# Shaping an antibody against a biotin carrier protein

The starting design is an antibody Fv, a heavy and a light variable domain, with no reliably placed position on its target. That target is the biotin carboxyl carrier protein subunit of acetyl-CoA carboxylase from an unclassified Roseovarius. Every structure and binding effect here is computed, and none is measured.

Target sequence: MARTEITATVTGSVWEVPVSVGDSVLEGDELVVAEAMKMEIAIAATVSGTVVELRVAKDDEIEEGAVIAVIES

Starting design: VH: EVQLVQSGAELKKPGESLKISCKASGYDFTRDKVVWVRQMPGEGLEWMGSILPSDSRARYSLSFEGRVTFSVDKSTTTAYLQWSSLKVSDSAIYYCARRSINVSDGGRLDPWGQGTLVTVSS VL: DIVMTQSPSSLSASVGDRVTITCRASQSISSYLNWYQQKPGKAPKVLIYAASRLQSGIPSRFSGSGSGSHFTLTISSLQPEDFATYYCQEASLTLPSTFGQGTKVEIK

Modelled complex:
């Protein structure tokens, strides 16, 4: 089974985390919605699979390039 | 089949409280947002706000913030819209709708509930 | 808040006509624009999403185009069942999400 790290595309704060560890997701599903530069930006799954790690929660600060989730496919 | 079924029409007086329901079926209720939309008689559609059932985080348009409350019950897959004190100007049809969390779905509202008519009169 | 402005507010047309409805956003919304049809006494239904994608089950005479701040819904050959009110909706993650004021399409 392959594990894919999902990285933050922006620096900002976590507004929503619409998924939980153990959820099945499709490519394109919103994993984390961040607020950056007064905009809400979705960080989406790049593959379909199962969320095996979530490293952020709502209201956390995140930095561009940080791993926020891991999908196992 | 994905469905949203709303509670029946309401006839209320100003100052009364009200809670109307939107029962979801046919999809994972916790994964997608529920959006509430108002349509006043003879007028267009107004986005009231949304709630994410997984963490019950609600967002309200400025016009509705402080005037209504959204809530969910995950065990019954039901979303609620609530007023603490109705006004005559709250008379309208209220819709719930599902919004997918997948970016490829474009934020479309599909399906919609059938609507709940709320009439507030003295 | 993003303001969505539709034009025209209403129009009269005959069966078979080509109908064009436009929607302008007060700022760029990329392609996060959806179109809905509503008939009297009924809930709205989605026709077009992501500016140009046709919803499953919607006839191919409906099409959408545009990006950024200017969008168009086209009905290539109006049918009797197409007389309705049409709404655009800004659906980006920036809140609040907003609808245009609607365009009523009536029989001439």

Residues are numbered sequentially along each chain, without a standard antibody scheme. Those marked heavy or light belong to the antibody, and their partners to the target. Each trial modifies the template, meaning the best design so far, and is judged against it.

## The heavy CDR3 loop

Does changing heavy Asn102 to Tyr outperform the template at binding?

Result: No, it is predicted to underperform. Tyrosine replaces a small polar amide with a bulky ring, but neither design settles into a dependable pose, so contacts cannot explain the difference. Asn102 stays.

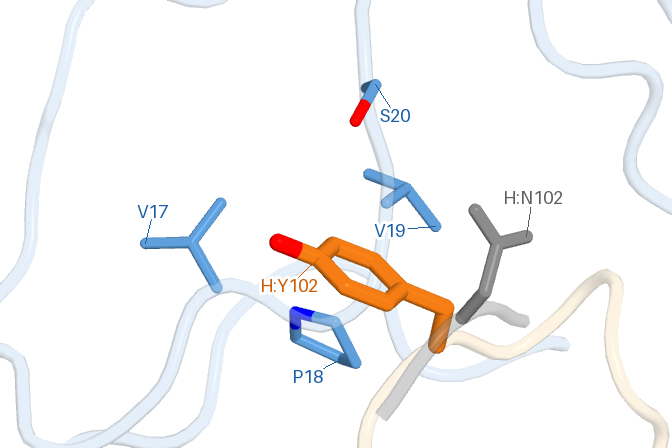
Heavy Asn102 to Tyr near target Val17, Pro18, Val19 and Ser20, with the old binder laid onto the new pose, the old side chain gray, the new one orange and target residues blue. Here and below, any dashes link polar atoms that lie close in one sampled model; a bond that most other predictions lack is treated as absent in the text.

How does heavy Ile101 to Arg change binding to the target?

Result: It boosts predicted binding. A credible pose now appears, in which Arg101 hydrogen bonds to the backbone of target Pro18 and pairs its own backbone with that of Glu30. A long, positive hydrogen bond donor plausibly suits this acidic neighborhood better than a hydrophobic isoleucine. Arg101 joins the template.

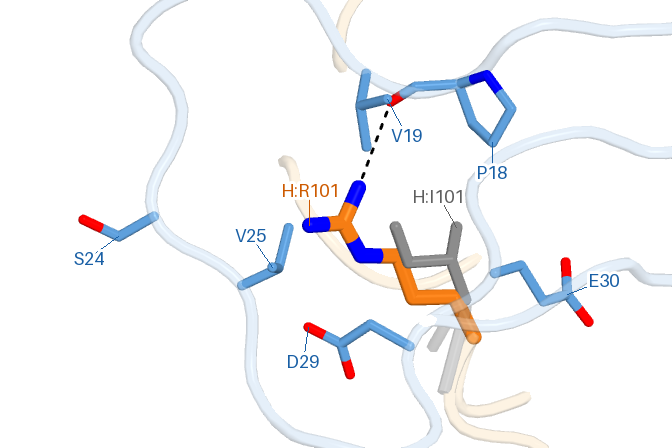
Heavy Ile101 to Arg, with target residues including Pro18, Asp29 and Glu30.

## The light-chain loops

Would changing light Ser28 to Phe loosen the antibody's grip?

Result: No, its predicted grip stays about the same. Serine and phenylalanine alike only graze target Met39, so this CDR1 position seems too peripheral for a large ring to help. The template keeps Ser28.

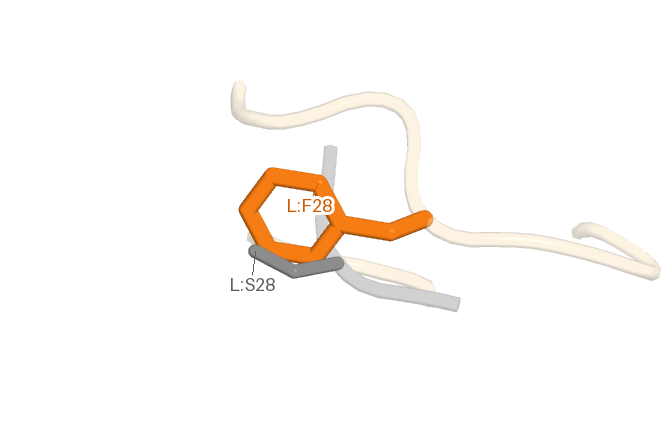
Light Ser28 to Phe, with no target residue near enough to draw.

What's the binding verdict on light Leu95 to Gln?

Result: Indifferent, with no real change predicted. In CDR3, leucine just brushes target Glu40, while glutamine rests against it. The closer contact brings no hydrogen bond, which may be why it gains nothing. Leu95 remains.

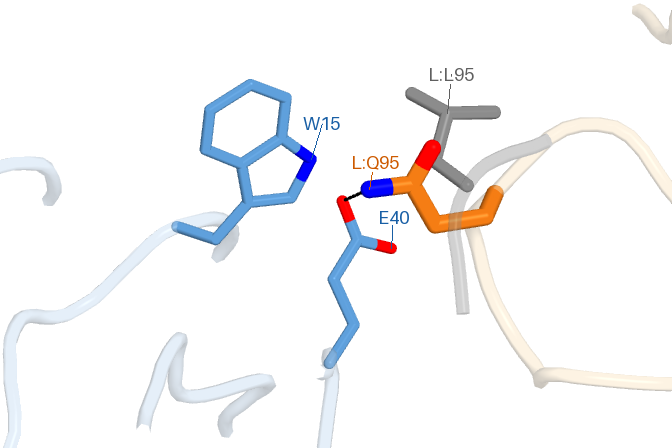
Light Leu95 to Gln beside target Trp15 and Glu40.

## The heavy-chain loops

Would heavy Lys33 to Ile make a stronger or weaker binder?

Result: Much weaker, by prediction. Lys33, in CDR1, forms a salt bridge with target Glu16. Isoleucine has no charge to offer, and the variant loses its defined pose, suggesting that this pairing helps anchor the antibody. The substitution is dropped.

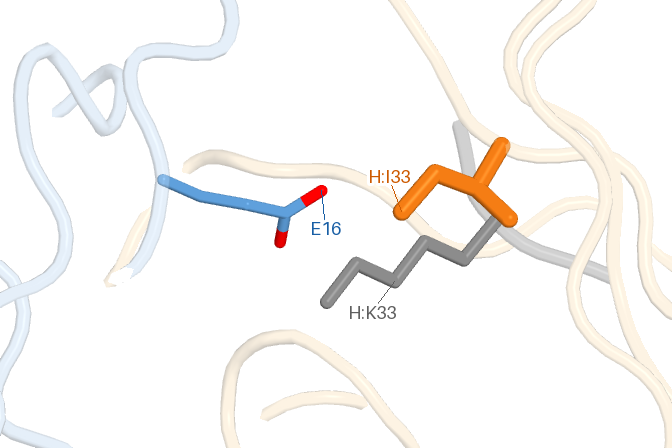
Heavy Lys33 to Ile beside target Glu16.

Is heavy Asn102 to Lys likely to harm binding?

Result: Yes, the predicted harm is large. In the current template, Asn102 hydrogen bonds to target Asp29 and the backbone of Glu27 while lying against Gly28. With lysine, the pose becomes uncertain. Positive charge might seem ideal here, but both lysine and the earlier tyrosine fare worse, so the site probably prefers a compact amide. Asn102 is retained.

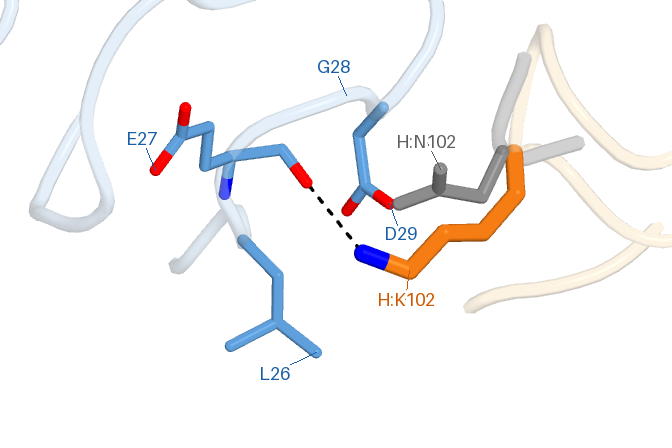
Heavy Asn102 to Lys near target Leu26, Glu27, Gly28 and Asp29.

Does combining heavy Lys33 to Arg with heavy Ser54 to Trp outperform the template?

Result: Yes, by a wide predicted margin. Lysine pairs with target Glu16 alone, whereas arginine's broad charged tip bridges Glu16 and Glu30. In CDR2, Ser54 has no lasting contact, but tryptophan lies across target Pro18 and Val19 and hydrogen bonds to the backbone of Val17.

Nearby, heavy Arg31 gains a hydrogen bond to the Pro18 backbone and heavy Leu52 settles against Glu16, although heavy Asp55 comes close to that like-charged glutamate. This trial cannot divide the credit between the substitutions. Both enter the template.

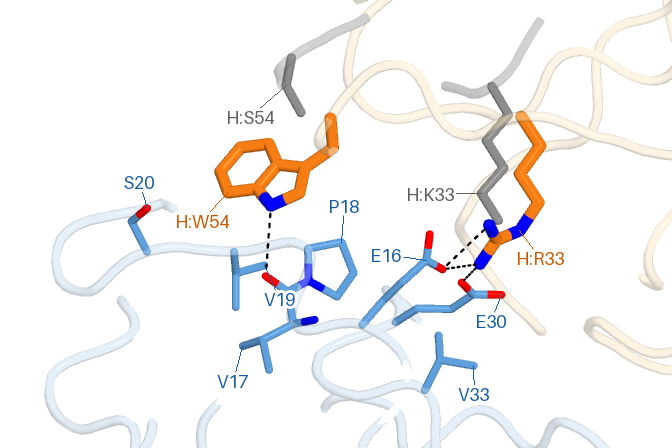
Heavy Lys33 to Arg and Ser54 to Trp, with target residues including Glu16, Val17, Pro18, Val19 and Glu30.

## The CDR3 loops of both chains

What does light Thr94 to Val do to binding?

Result: It improves predicted binding. Threonine makes only glancing contact with target Glu40 and Ile41. Valine packs against both and forms a backbone-to-backbone hydrogen bond with Glu40. The side chains are similar in shape, so trading a hydroxyl for a methyl may let the loop sit closer without burying a polar group. Val94 is carried forward.

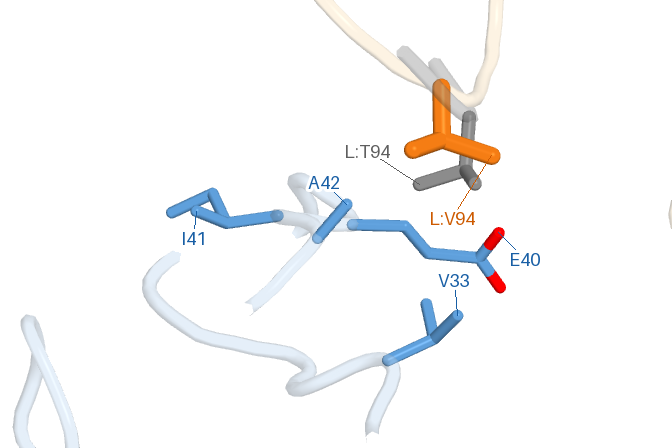
Light Thr94 to Val near target Val33, Glu40, Ile41 and Ala42.

Would changing heavy Ser104 to Asp cost the antibody grip?

Result: Yes, its grip is predicted to loosen sharply. Serine has no consistent partner, and aspartate only skims target Glu27 and Gly28. Repulsion from this acidic stretch is a likely cause, since charges act even without tight contact. Ser104 stays.

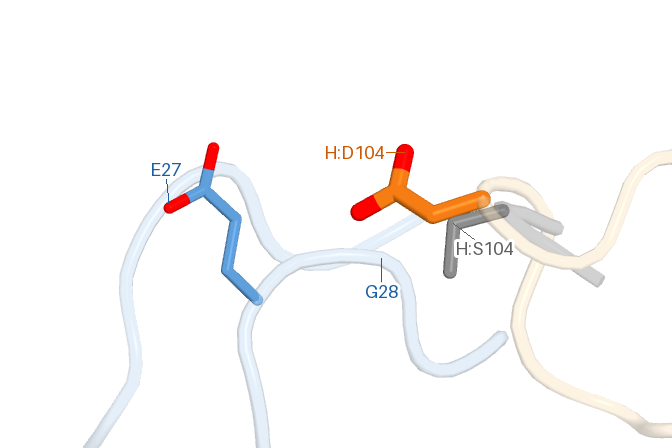
Heavy Ser104 to Asp beside target Glu27 and Gly28.

What's the verdict on light Ala91 to Gly?

Result: Unfavorable, with far weaker binding predicted. Neither residue steadily touches the target, yet the pose shifts. Light Leu93 gains contacts with target Val33 and Glu40, and light Val94 with Trp15. Meanwhile heavy Arg31 loses its bond to Pro18, heavy Arg33 its salt bridge with Glu30, and heavy Leu52 its packing on Glu16. Alanine may support the loop shape that lets both chains engage together, and it remains in the template.

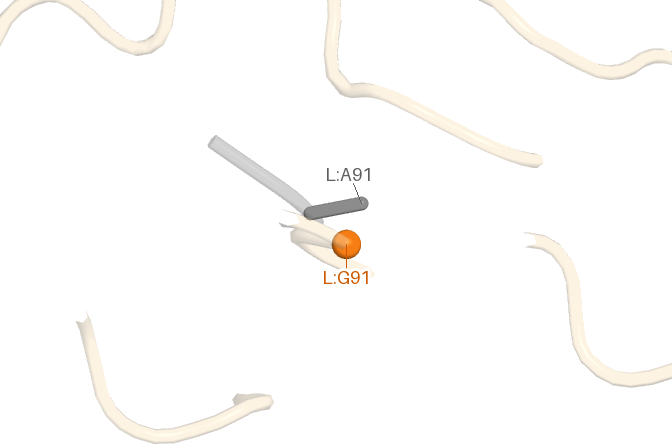
Light Ala91 to Gly, with the old binder laid onto the new pose and no target residue near enough to draw.

Would light Leu93 to Gly give a stronger or weaker binder?

Result: Far stronger, by prediction. Leucine scarcely reaches target Glu40, whereas glycine bonds to it backbone to backbone. Light Leu95 gains a similar bond with target Lys38. Heavy Arg99 gains a salt bridge with Glu40, while heavy Arg59 stops packing against that residue. Glycine's small size and flexibility probably let the loop line up with the target's main chain. Gly93 joins the template.

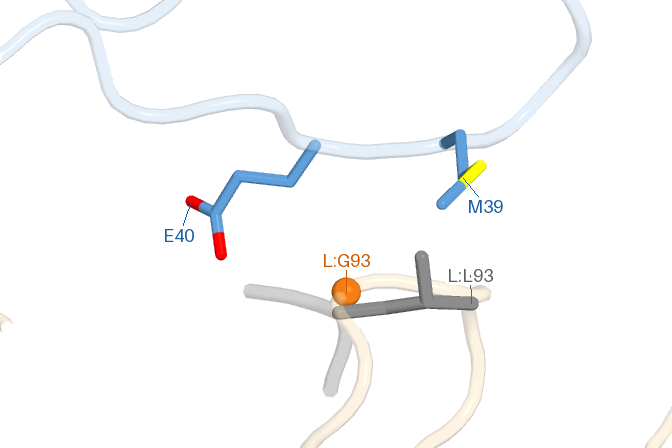
Light Leu93 to Gly beside target Met39 and Glu40.

## Heavy CDR2 and light CDR3

Is heavy Arg59 to Tyr likely to hurt binding?

Result: Yes, it is predicted to be very harmful. Arg59 lies against target Trp15 and forms salt bridges with Glu35 and Glu40. Tyrosine holds none of these contacts, presumably because a neutral ring cannot replace arginine's charge and reach. New contacts elsewhere, including a salt bridge between heavy Asp55 and target Lys58, do not compensate. Arg59 is kept.

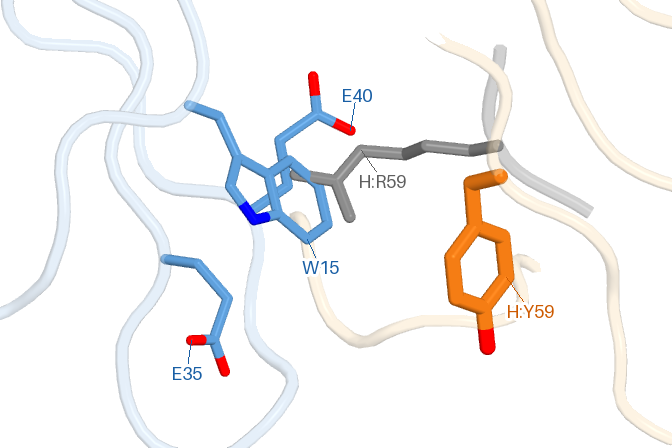
Heavy Arg59 to Tyr among target Trp15, Glu35 and Glu40.

Does changing heavy Leu52 to Lys outperform the template?

Result: No, it is predicted to fall far short. Leucine packs against target Glu16, and with lysine no trustworthy pose remains. A salt bridge looks possible on paper, but heavy Arg33 already pairs with that glutamate, and another positive charge may crowd the site while sacrificing leucine's fit. Leu52 stays.

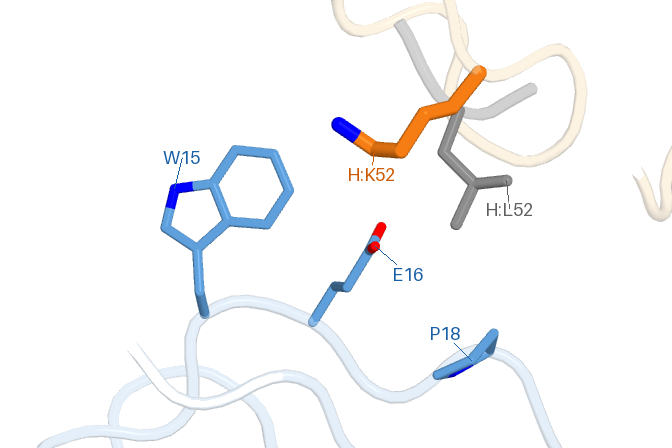
Heavy Leu52 to Lys near target Trp15, Glu16 and Pro18.

How does light Gly93 to Pro affect binding?

Result: It severely erodes predicted binding. Proline rests on target Ala42, and glycine's backbone bond with Glu40 is gone. Heavy-chain contacts also reshuffle, with Arg31 trading target Asp23 for Asp29, for example. Proline is rigid and lacks a backbone NH, so it probably cannot make the close approach that glycine allows and leucine also misses. The template keeps Gly93.

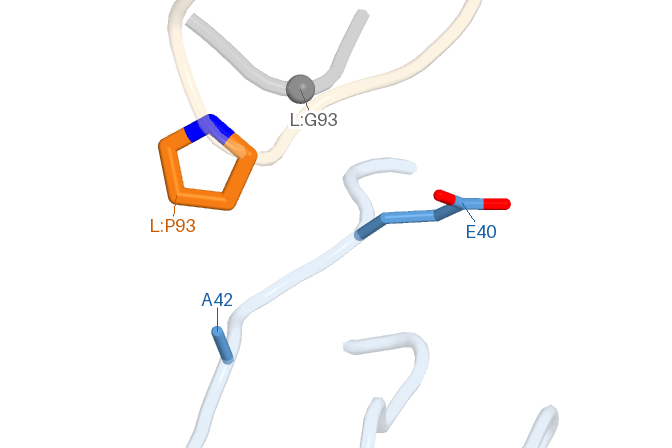
Light Gly93 to Pro near target Glu40 and Ala42, with the old binder laid onto the new pose.

Would returning heavy Trp54 to Ser loosen the grip?

Result: Yes, the predicted grip loosens. Serine only brushes target Pro18, giving up tryptophan's packing on Pro18 and Val19 and its bond to the Val17 backbone. Among other adjustments, heavy Leu52 picks up contact with Pro18, and heavy Arg31 loses its salt bridge with Asp23. This reversal indicates that Trp54 contributes in its own right, though Arg33's separate share remains unknown. Trp54 stays.

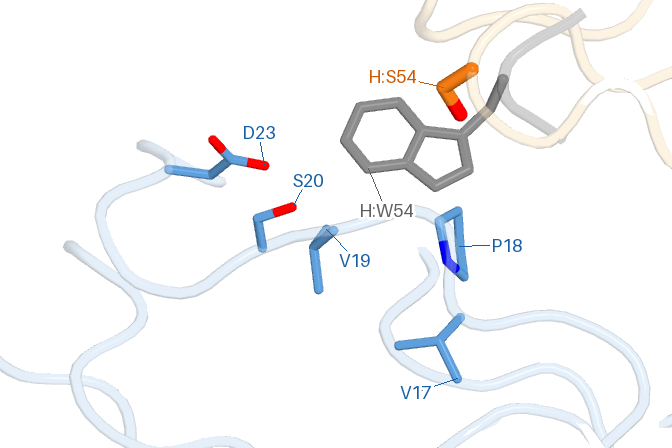
Heavy Trp54 to Ser, with target residues including Val17, Pro18, Val19 and Asp23.

## The whole interface

The best design carries heavy Lys33 to Arg, Ser54 to Trp and Ile101 to Arg, plus light Leu93 to Gly and Thr94 to Val. It has a confidently modelled interface and is predicted to bind far better than the start.

Final design: VH: EVQLVQSGAELKKPGESLKISCKASGYDFTRDRVVWVRQMPGEGLEWMGSILPWDSRARYSLSFEGRVTFSVDKSTTTAYLQWSSLKVSDSAIYYCARRSRNVSDGGRLDPWGQGTLVTVSS VL: DIVMTQSPSSLSASVGDRVTITCRASQSISSYLNWYQQKPGKAPKVLIYAASRLQSGIPSRFSGSGSGSHFTLTISSLQPEDFATYYCQEASGVLPSTFGQGTKVEIK

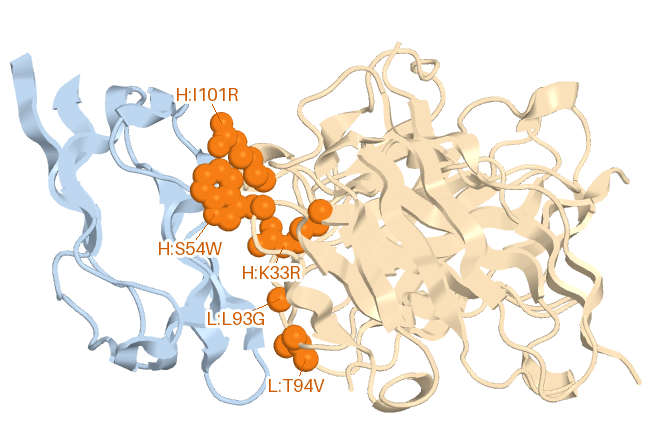
The final complex, with the target pale blue, the binder pale orange and side chains that differ from the start as orange spheres.

The predictions favor well-placed arginines against this acidic target. Heavy Arg33 meets Glu16 and Glu30, heavy Arg59 meets Glu35 and Glu40, and heavy Arg101 now pairs with Asp29. Heavy Arg31, Arg57 and Arg99, never varied here, add salt bridges to Asp23, Asp59 and Glu40 respectively.

Shape appears to matter too. The predictions favor a broad tryptophan at heavy 54 over Pro18 and Val19, leucine at heavy 52 against Glu16, and a compact asparagine at heavy 102 beside Glu27 to Asp29. In the light chain, they favor flexible glycine at 93 for backbone pairing with Glu40, nonpolar valine at 94, which ends up against Met39, and alanine at 91.

They disfavor removing the charge at heavy 33 or 59, placing aspartate at heavy 104, and putting glycine at light 91 or proline at light 93. They also warn against adding positive charge indiscriminately, since lysine at heavy 52 or 102 is predicted to weaken binding even with an acidic target residue close by.